Engineer: The target is an Arm DNA-binding domain-containing protein from Bacteroidales, with this sequence: MKNEKSTFSVLFYLKKDKMKKNGLVPIHARITINGKQTQFNTKLEVFETNWKSGRAIGKSMEIQRLNSMLDDIKANIRSHFHNQLMRDSYVTPESVKNALLGKEEEANTRALKKFPCSFLKN

The starting design is a 91-residue minibinder: SEKEKIEKELLKELIAALEKFVKYVEKEGTKEQANIAAKQLKTIKSKSDPEEKVAEAESFYEMFKDVLEDDPEAMKQLEEIKRLIDKLKAL

Modelled complex:
Amino acid sequence: MKNEKSTFSVLFYLKKDKMKKNGLVPIHARITINGKQTQFNTKLEVFETNWKSGRAIGKSMEIQRLNSMLDDIKANIRSHFHNQLMRDSYVTPESVKNALLGKEEEANTRALKKFPCSFLKN
Amino acid sequence: SEKEKIEKELLKELIAALEKFVKYVEKEGTKEQANIAAKQLKTIKSKSDPEEKVAEAESFYEMFKDVLEDDPEAMKQLEEIKRLIDKLKAL
Repeated sequence: MKNEKSTFSVLFYLKKDKMKKNGLVPIHARITINGKQTQFNTKLEVFETNWKSGRAIGKSMEIQRLNSMLDDIKANIRSHFHNQLMRDSYVTPESVKNALLGKEEEANTRALKKFPCSFLKN
Repeated sequence: SEKEKIEKELLKELIAALEKFVKYVEKEGTKEQANIAAKQLKTIKSKSDPEEKVAEAESFYEMFKDVLEDDPEAMKQLEEIKRLIDKLKAL
């Protein structure tokens, strides 16, 4: 028997109506799960001329770092999505966003890091 | 310009490929999958900016590539969609 899988995507986009005087535009992330969505401010910024279809464009070190940070954010969102789906068999865009931004799971992880996993046998 | 003409034609092909895929999902997928696909196609069509259409189309591809990975016909159609997206991003 085949279980239905959840649809999942992350889209980075520019909030062009929030362009700053220096020309930088905030980058927002949209999480879509099973047709429902939420969004948040990544706190990253880019010039419109250095942005195309959800990615920064250019060969500079700054552009490479920006795309690396976007990749990291997407990976963290995907990790929360998969963990919540496995744990609860239920996941929403809001529950993923809250886990990413809310710090409760990070606080629990920090409590575990008070006794590092290296004390566990491996 | 020549680049704008090519872009317009590739966007037309992309929309056609997406419409074909949505019809496929309406026929062979679950009701929920069909509803999501149709809604996302409407979102793609509603964007006037070609770069926004491409970004939304890539989001569409991501939504379905894992969900339908065991369906060879769906994957064939999704790979065509991805091919068109990649061409548009290369312009």

Where does it sit?

Analyst: Mainly through helix 3, it covers the target's strand residues Ser9, Arg30 and Thr32, along with loops carrying Lys5, Thr7, Lys52 and Ser53. All structures and binding effects here come from computation, not experiment.

Engineer: The first candidate is p.Glu56Tyr + p.Met63Ser, in helix 3. Binder Glu56 forms a salt bridge with target Arg30, and Met63 rests against target Thr7, Ser9 and Thr32. What happens?

Analyst: The modelled interface deteriorates sharply, and no reliable pose emerges. Losing either the charge or methionine's bulk could be responsible.

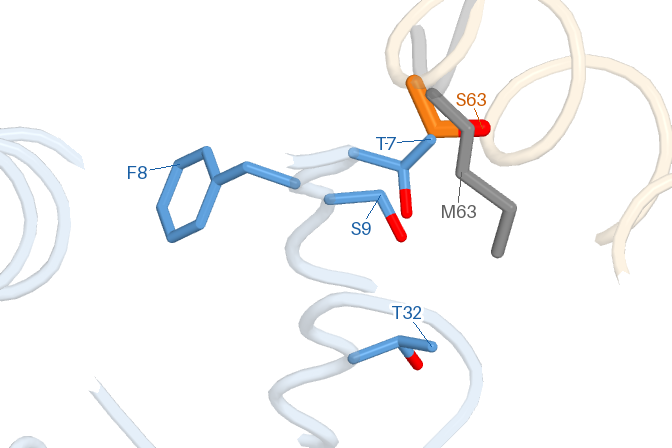
The p.Met63Ser replacement is overlaid on the earlier pose near target Thr7, Ser9 and Thr32, with the old side chain gray, the new orange and target residues blue. Throughout, dashed lines are the polar contacts of just the one model drawn; a bond that most other predictions lack is treated as absent in the text.

Engineer: What about p.Gln40Ala? This helix 2 glutamine only grazes target Gln37.

Analyst: The modelled interface holds level. Ala40 has no lasting contact, and binder Met63 slips off target Ser9. The glutamine seems dispensable, but the start remains the working design.

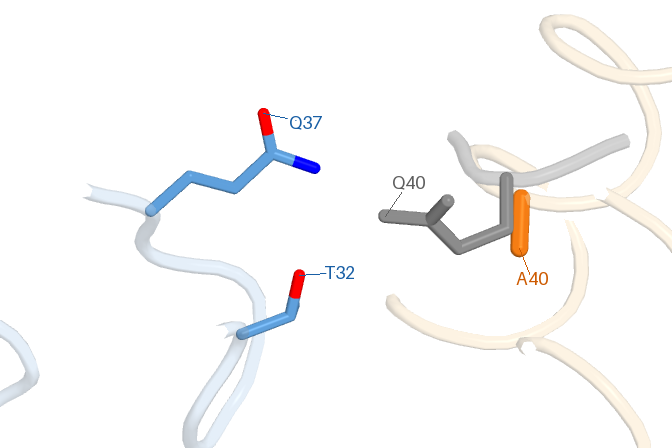
The p.Gln40Ala replacement appears beside target Thr32 and Gln37.

Engineer: Next is p.Thr30Ser + p.Lys39Tyr. The loop threonine has no regular target partner, while the helix 2 lysine hydrogen-bonds to target Gly35's backbone.

Analyst: There is a large deterioration, leaving the binder's placement uncertain. A rigid ring may be unable to reproduce lysine's flexible reach, though neither replacement appears alone.

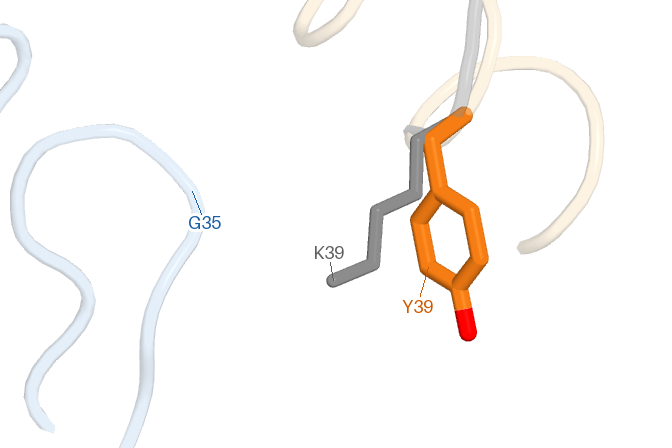
An overlay on the earlier pose shows p.Lys39Tyr near target Gly35.

Engineer: And p.Ala55Gly + p.Phe64Trp? In helix 3, the alanine lies against target Ser53 and the phenylalanine against target Thr7.

Analyst: The modelled interface deteriorates severely, with no dependable pose. Glycine may loosen the helix, tryptophan may crowd its surroundings, or both.

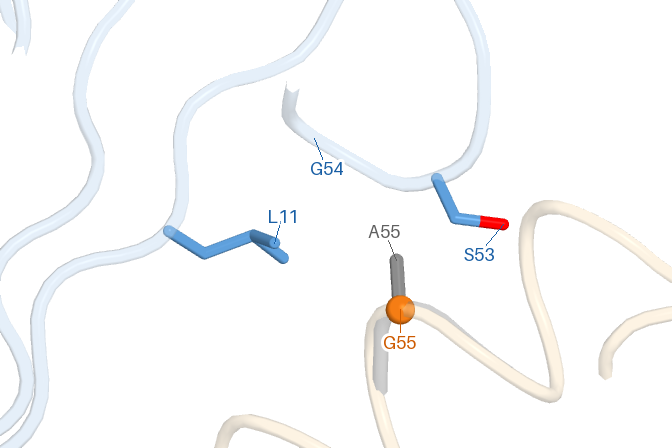
On the earlier pose, p.Ala55Gly is drawn with target Leu11, Ser53 and Gly54.

Engineer: How does p.Asp49Arg fare? This loop aspartate makes a salt bridge with target Lys16.

Analyst: On its own, it makes the modelled interface deteriorate greatly. The new geometry is unresolved, but reversing the charge probably turns attraction to that lysine into repulsion.

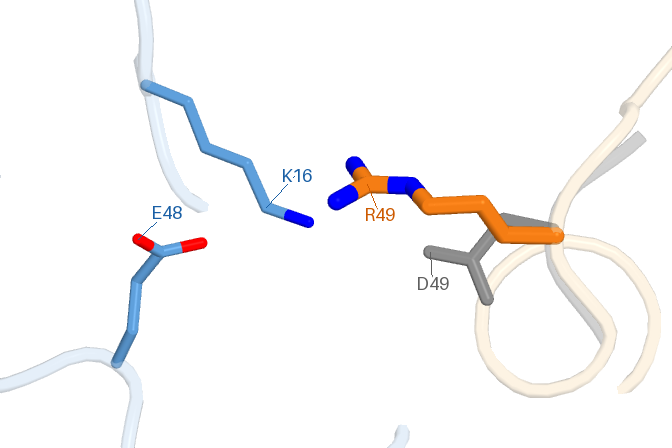
Target Lys16 and Glu48 accompany p.Asp49Arg, overlaid on the earlier pose.

Engineer: Take p.Lys12Glu + p.Glu56Gln. The helix 1 lysine makes no persistent target contact, and the glutamate pairs with target Arg30.

Analyst: The deterioration is steep, and the binder cannot be placed reliably. Glutamine keeps roughly glutamate's shape without its charge, which suggests the salt bridge matters, although the helix 1 replacement could contribute.

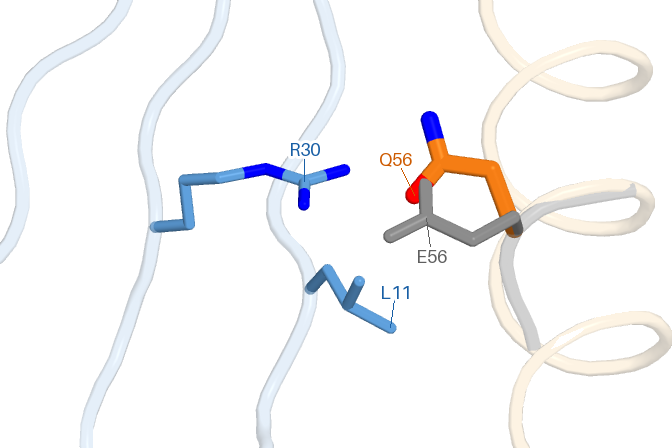
The earlier pose frames p.Glu56Gln with target Leu11 and Arg30.

Engineer: What of p.Glu56Leu + p.Asp70Ser? That is the same glutamate, plus a loop aspartate without a stable target partner.

Analyst: The modelled interface deteriorates heavily, yielding no trustworthy pose. Leucine cannot balance target Arg30's charge, a plausible cause, but the serine's share is unknown.

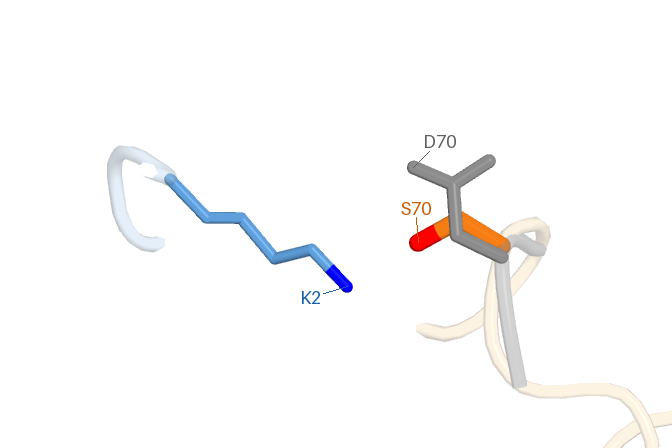
Here p.Asp70Ser is overlaid on the earlier pose near target Lys2.

Engineer: Now p.Ser59Asn + p.Asp71Phe. The helix 3 serine hydrogen-bonds to target Ser9, and the loop aspartate has no lasting target contact.

Analyst: The modelled interface improves, and this becomes the working design. Asn59 keeps the bond to target Ser9, while Phe71 finds no steady partner. Binder Ile36 gains packing against target Gly35, and binder Met63 loses it against target Ser9. The longer amide may suit this polar strand better, but the credit cannot be divided.

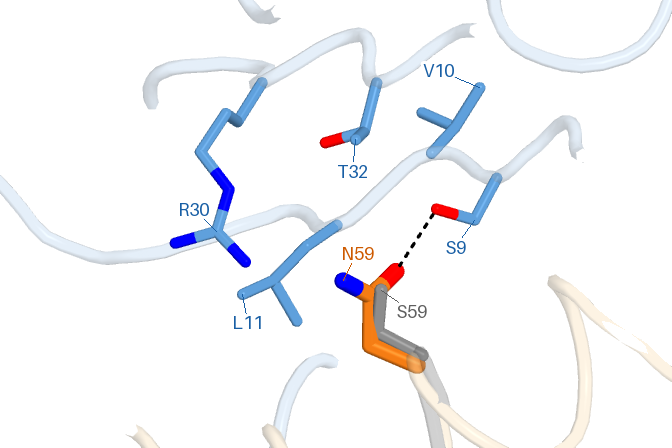
The p.Ser59Asn replacement is shown among target Ser9, Val10, Leu11, Arg30 and Thr32.

Engineer: On that background, what does p.Glu56Gln do alone, at the position paired with target Arg30?

Analyst: The modelled interface deteriorates drastically, and the pose is uncertain. With nothing else replaced and the size nearly preserved, the missing negative charge is the likeliest explanation.

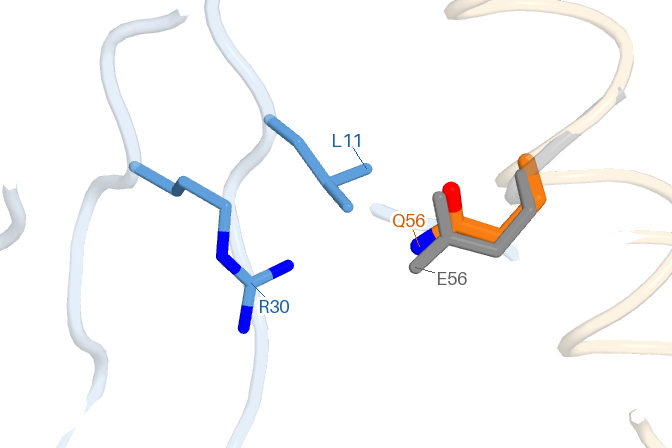
Target Leu11 and Arg30 are drawn beside p.Glu56Gln.

Engineer: And p.Lys42Asn + p.Glu56Asp? The helix 2 lysine has no consistent target contact, and the partner of target Arg30 stays acidic.

Analyst: Again the deterioration is large, without a credible pose. Aspartate is one methylene shorter and may not reach the arginine, though the accompanying replacement clouds that inference.

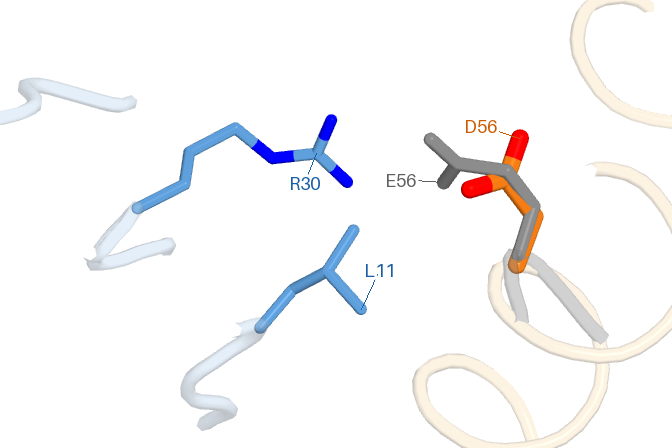
An overlay on the earlier pose places p.Glu56Asp by target Leu11 and Arg30.

Engineer: Next comes p.Lys89Ile in helix 4, where the lysine's backbone hydrogen-bonds to target Lys52.

Analyst: This improves the modelled interface and joins the working design. The backbone bond survives. Elsewhere, binder Glu58 gains a salt bridge with target Arg55, while binder Lys65 approaches the like-charged target Arg78. Removing a positive charge beside a basic target loop may ease repulsion.

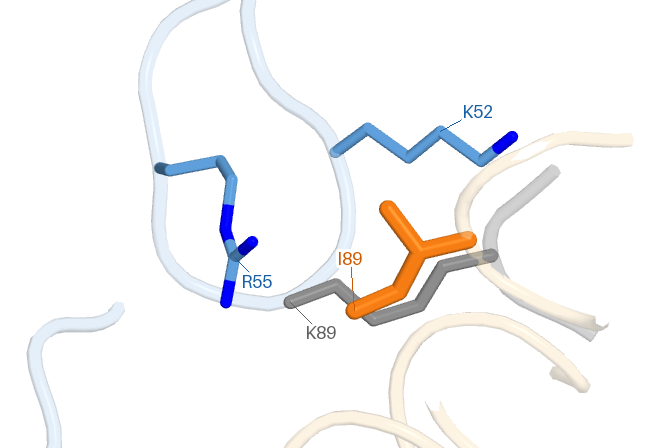
The p.Lys89Ile replacement appears with target Lys52 and Arg55.

Engineer: Consider p.Glu62Gly + p.Val67Ile in helix 3. The glutamate touches target Ser9, hydrogen-bonds to target Val10's backbone and forms a salt bridge with target Lys74. The valine nestles against target Lys5 and Thr7.

Analyst: The modelled interface deteriorates sharply. Gly62 merely brushes target Phe8 and Ser9, whereas Ile67 retains the packing and adds a backbone bond to target Asn3. Other contacts form, including bonds to target Lys2 and Lys5, but binder Glu58 loses its salt bridge. Stripping away Glu62's interactions probably outweighs the gains, though it is not isolated.

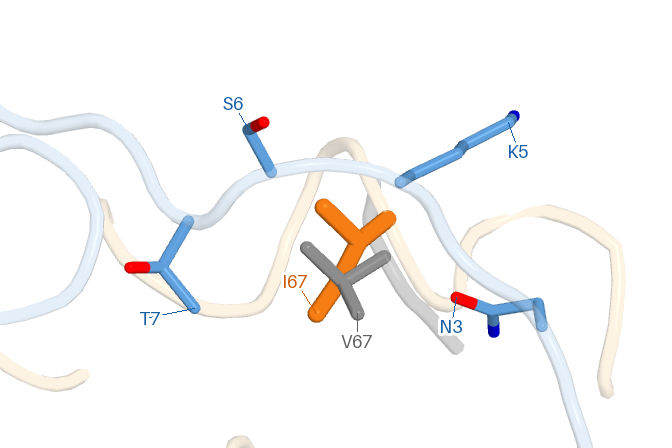
Target Asn3, Lys5, Ser6 and Thr7 are shown around p.Val67Ile.

Engineer: What about p.Glu62Lys + p.Leu68Glu? That glutamate is target Lys74's partner, and the helix 3 leucine has no sustained target contact.

Analyst: A severe deterioration follows, with no clear placement. Lysine would plausibly repel target Lys74, and a charge at position 68 might disturb the binder's own packing.

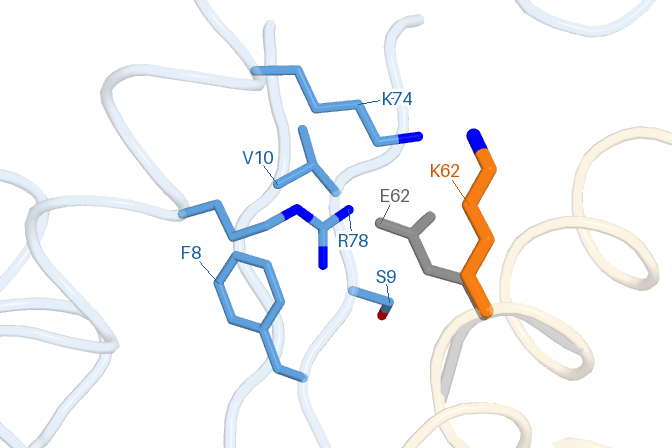
Overlaid on the earlier pose, p.Glu62Lys appears near target Ser9, Val10, Lys74 and Arg78.

Engineer: Then p.Met63Ile + p.Val67Glu? The methionine currently leans on target Thr32, and the valine on target Lys5 and Thr7.

Analyst: The modelled interface deteriorates greatly, and no pose is convincing. Branched isoleucine may fit poorly where methionine bends, while glutamate may spoil a small nonpolar contact.

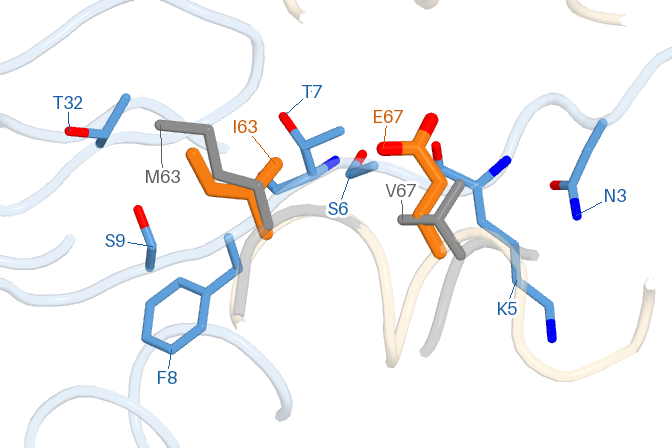
The earlier pose carries p.Met63Ile + p.Val67Glu beside target Lys5, Thr7, Ser9 and Thr32.

Engineer: How about p.Glu51Asp + p.Leu68Phe, at opposite ends of helix 3? The glutamate lies against target Lys52 and makes a backbone hydrogen bond to target Ser53. The leucine has no regular target partner.

Analyst: The modelled interface improves, so both enter the working design. Asp51 preserves those contacts, and Phe68 just skims target Asn3. Binder Gln33 gains a hydrogen bond to target Lys5's backbone, and binder Leu88's backbone gains one to target Lys52. The binder may settle more favorably, through either replacement.

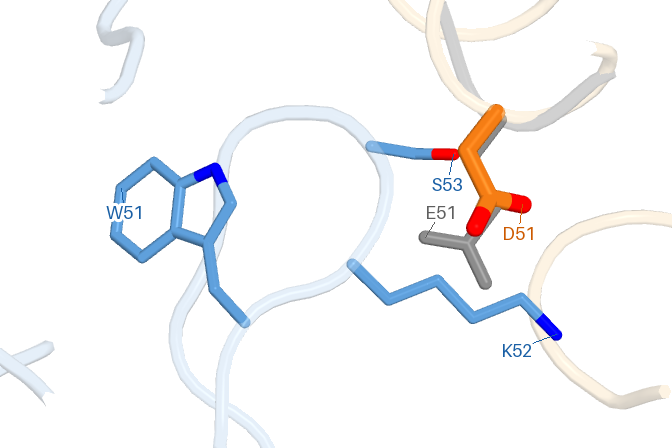
The p.Glu51Asp replacement is drawn with target Trp51, Lys52 and Ser53.

Engineer: Now p.Asp51Glu + p.Met63Ile. The aspartate contacts target Lys52 and Ser53, and the methionine meets target Thr32.

Analyst: The modelled interface deteriorates steeply. Glu51 keeps the same contacts, but Ile63 shifts to target Thr7 and Ser9. Binder Glu62 loses its bond to target Val10, binder Phe64 leaves target Thr7, and binder Leu88 releases target Lys52. Isoleucine may dislodge its neighbors, although the reversal at position 51 could also cost something.

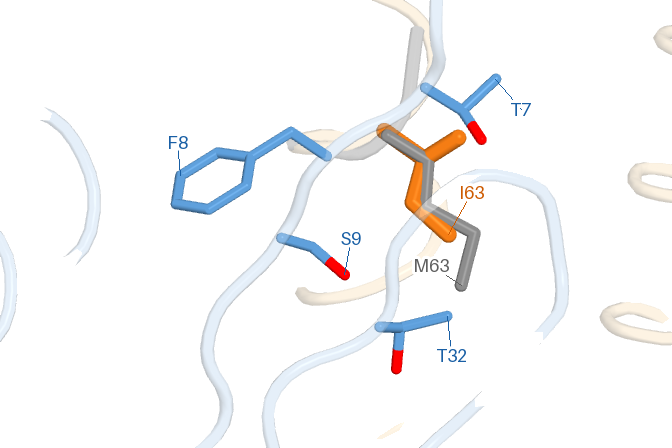
Target Thr7, Phe8, Ser9 and Thr32 accompany p.Met63Ile.

Engineer: And p.Lys27Glu + p.Gln33Leu? The helix 1 lysine has no stable target contact, while the helix 2 glutamine bonds to target Lys5's backbone.

Analyst: The modelled interface deteriorates, though less dramatically. Glu27 finds no partner, and Leu33 only grazes target Thr7. Binder Ile36 loses its packing on that threonine, and binder Leu88 its bond to target Lys52. Leucine's side chain cannot hydrogen-bond, which may explain part of the loss.

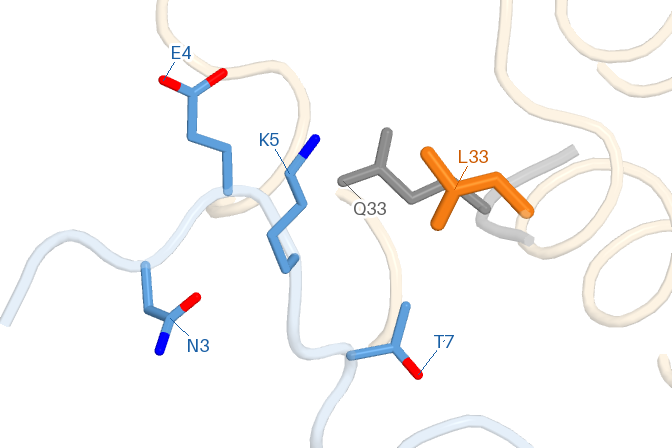
The p.Gln33Leu replacement appears near target Asn3, Glu4, Lys5 and Thr7.

Engineer: What does p.Glu58Gln do? This helix 3 glutamate has a salt bridge with target Arg55.

Analyst: The modelled interface is essentially unchanged, and the working design stays. Gln58 has no lasting target contact, so the bridge apparently adds little, perhaps because water competes for both charges.

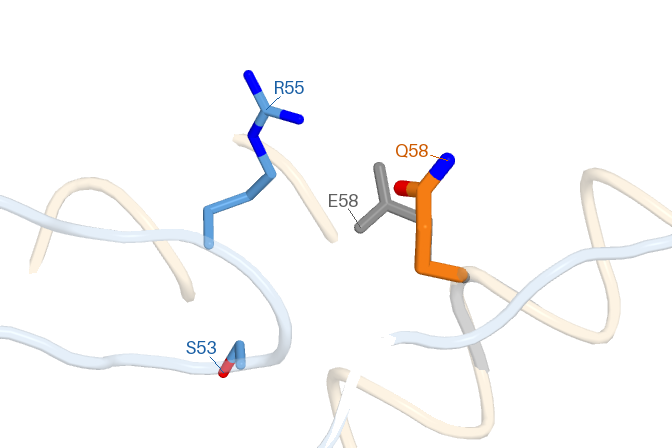
Target Ser53 and Arg55 are shown with p.Glu58Gln.

Engineer: And p.Asp70Glu + p.Phe71Ile? In this loop, the aspartate brushes target Lys5 and the phenylalanine rests on target Asn3.

Analyst: The modelled interface stays about level, and neither is kept. Both new residues lack steady target contacts, and binder Glu69 loses its salt bridge with target Lys5. This loop's contacts therefore seem to matter little.

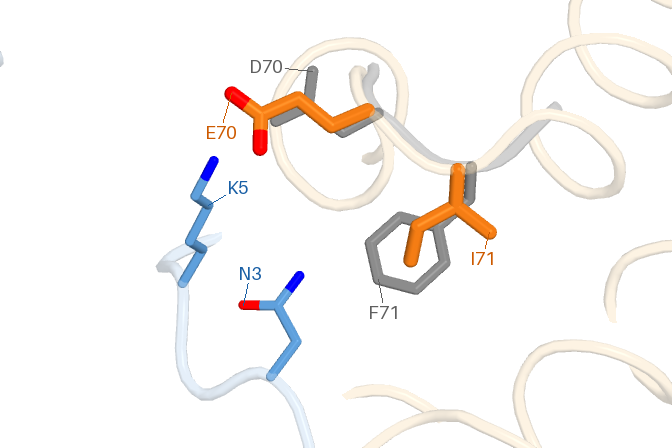
The p.Asp70Glu + p.Phe71Ile replacements appear beside target Asn3 and Lys5.

Engineer: Which design comes out best overall?

Analyst: The one carrying p.Glu51Asp + p.Ser59Asn + p.Leu68Phe + p.Asp71Phe + p.Lys89Ile. Its interface is confidently predicted and greatly improved over the start: SEKEKIEKELLKELIAALEKFVKYVEKEGTKEQANIAAKQLKTIKSKSDPDEKVAEAENFYEMFKDVFEDFPEAMKQLEEIKRLIDKLIAL

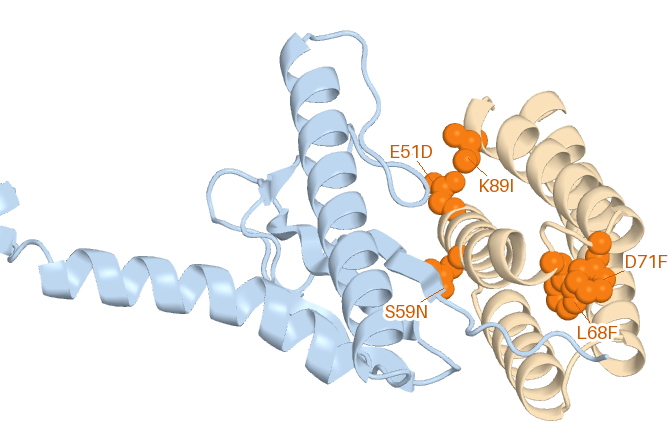
The whole final complex shows the target in pale blue and the binder in pale orange, with side chains that differ from the start as orange spheres.

Engineer: So what does this target want from a binder?

Analyst: The predictions favor a helix presenting well-placed acids to a basic surface. The clearest case is binder Glu56 against target Arg30, where charge and probably length matter. They also favor aspartate over arginine at binder position 49 and, on evidence from paired replacements, Glu62 facing target Lys74. Isoleucine is preferred to lysine at binder position 89, where it finally packs against target Arg55.

Around those charges, they favor binder amides for hydrogen bonding: Asn59 reaches target Ser9 and Arg30, and Gln33 reaches target Lys5's backbone. Close packing comes from the binder's small Ala55, flexible Met63, aromatic Phe64 and compact Val67. These preferences, like that for Asp51 with Phe68, rest on paired replacements. Binder positions 40, 58, 70 and 71 appear more tolerant.

The predictions argue against neutralizing Glu56, putting positive charges opposite the target's lysines, or introducing glycine or reshaping the nonpolar side chains along helix 3's contact face.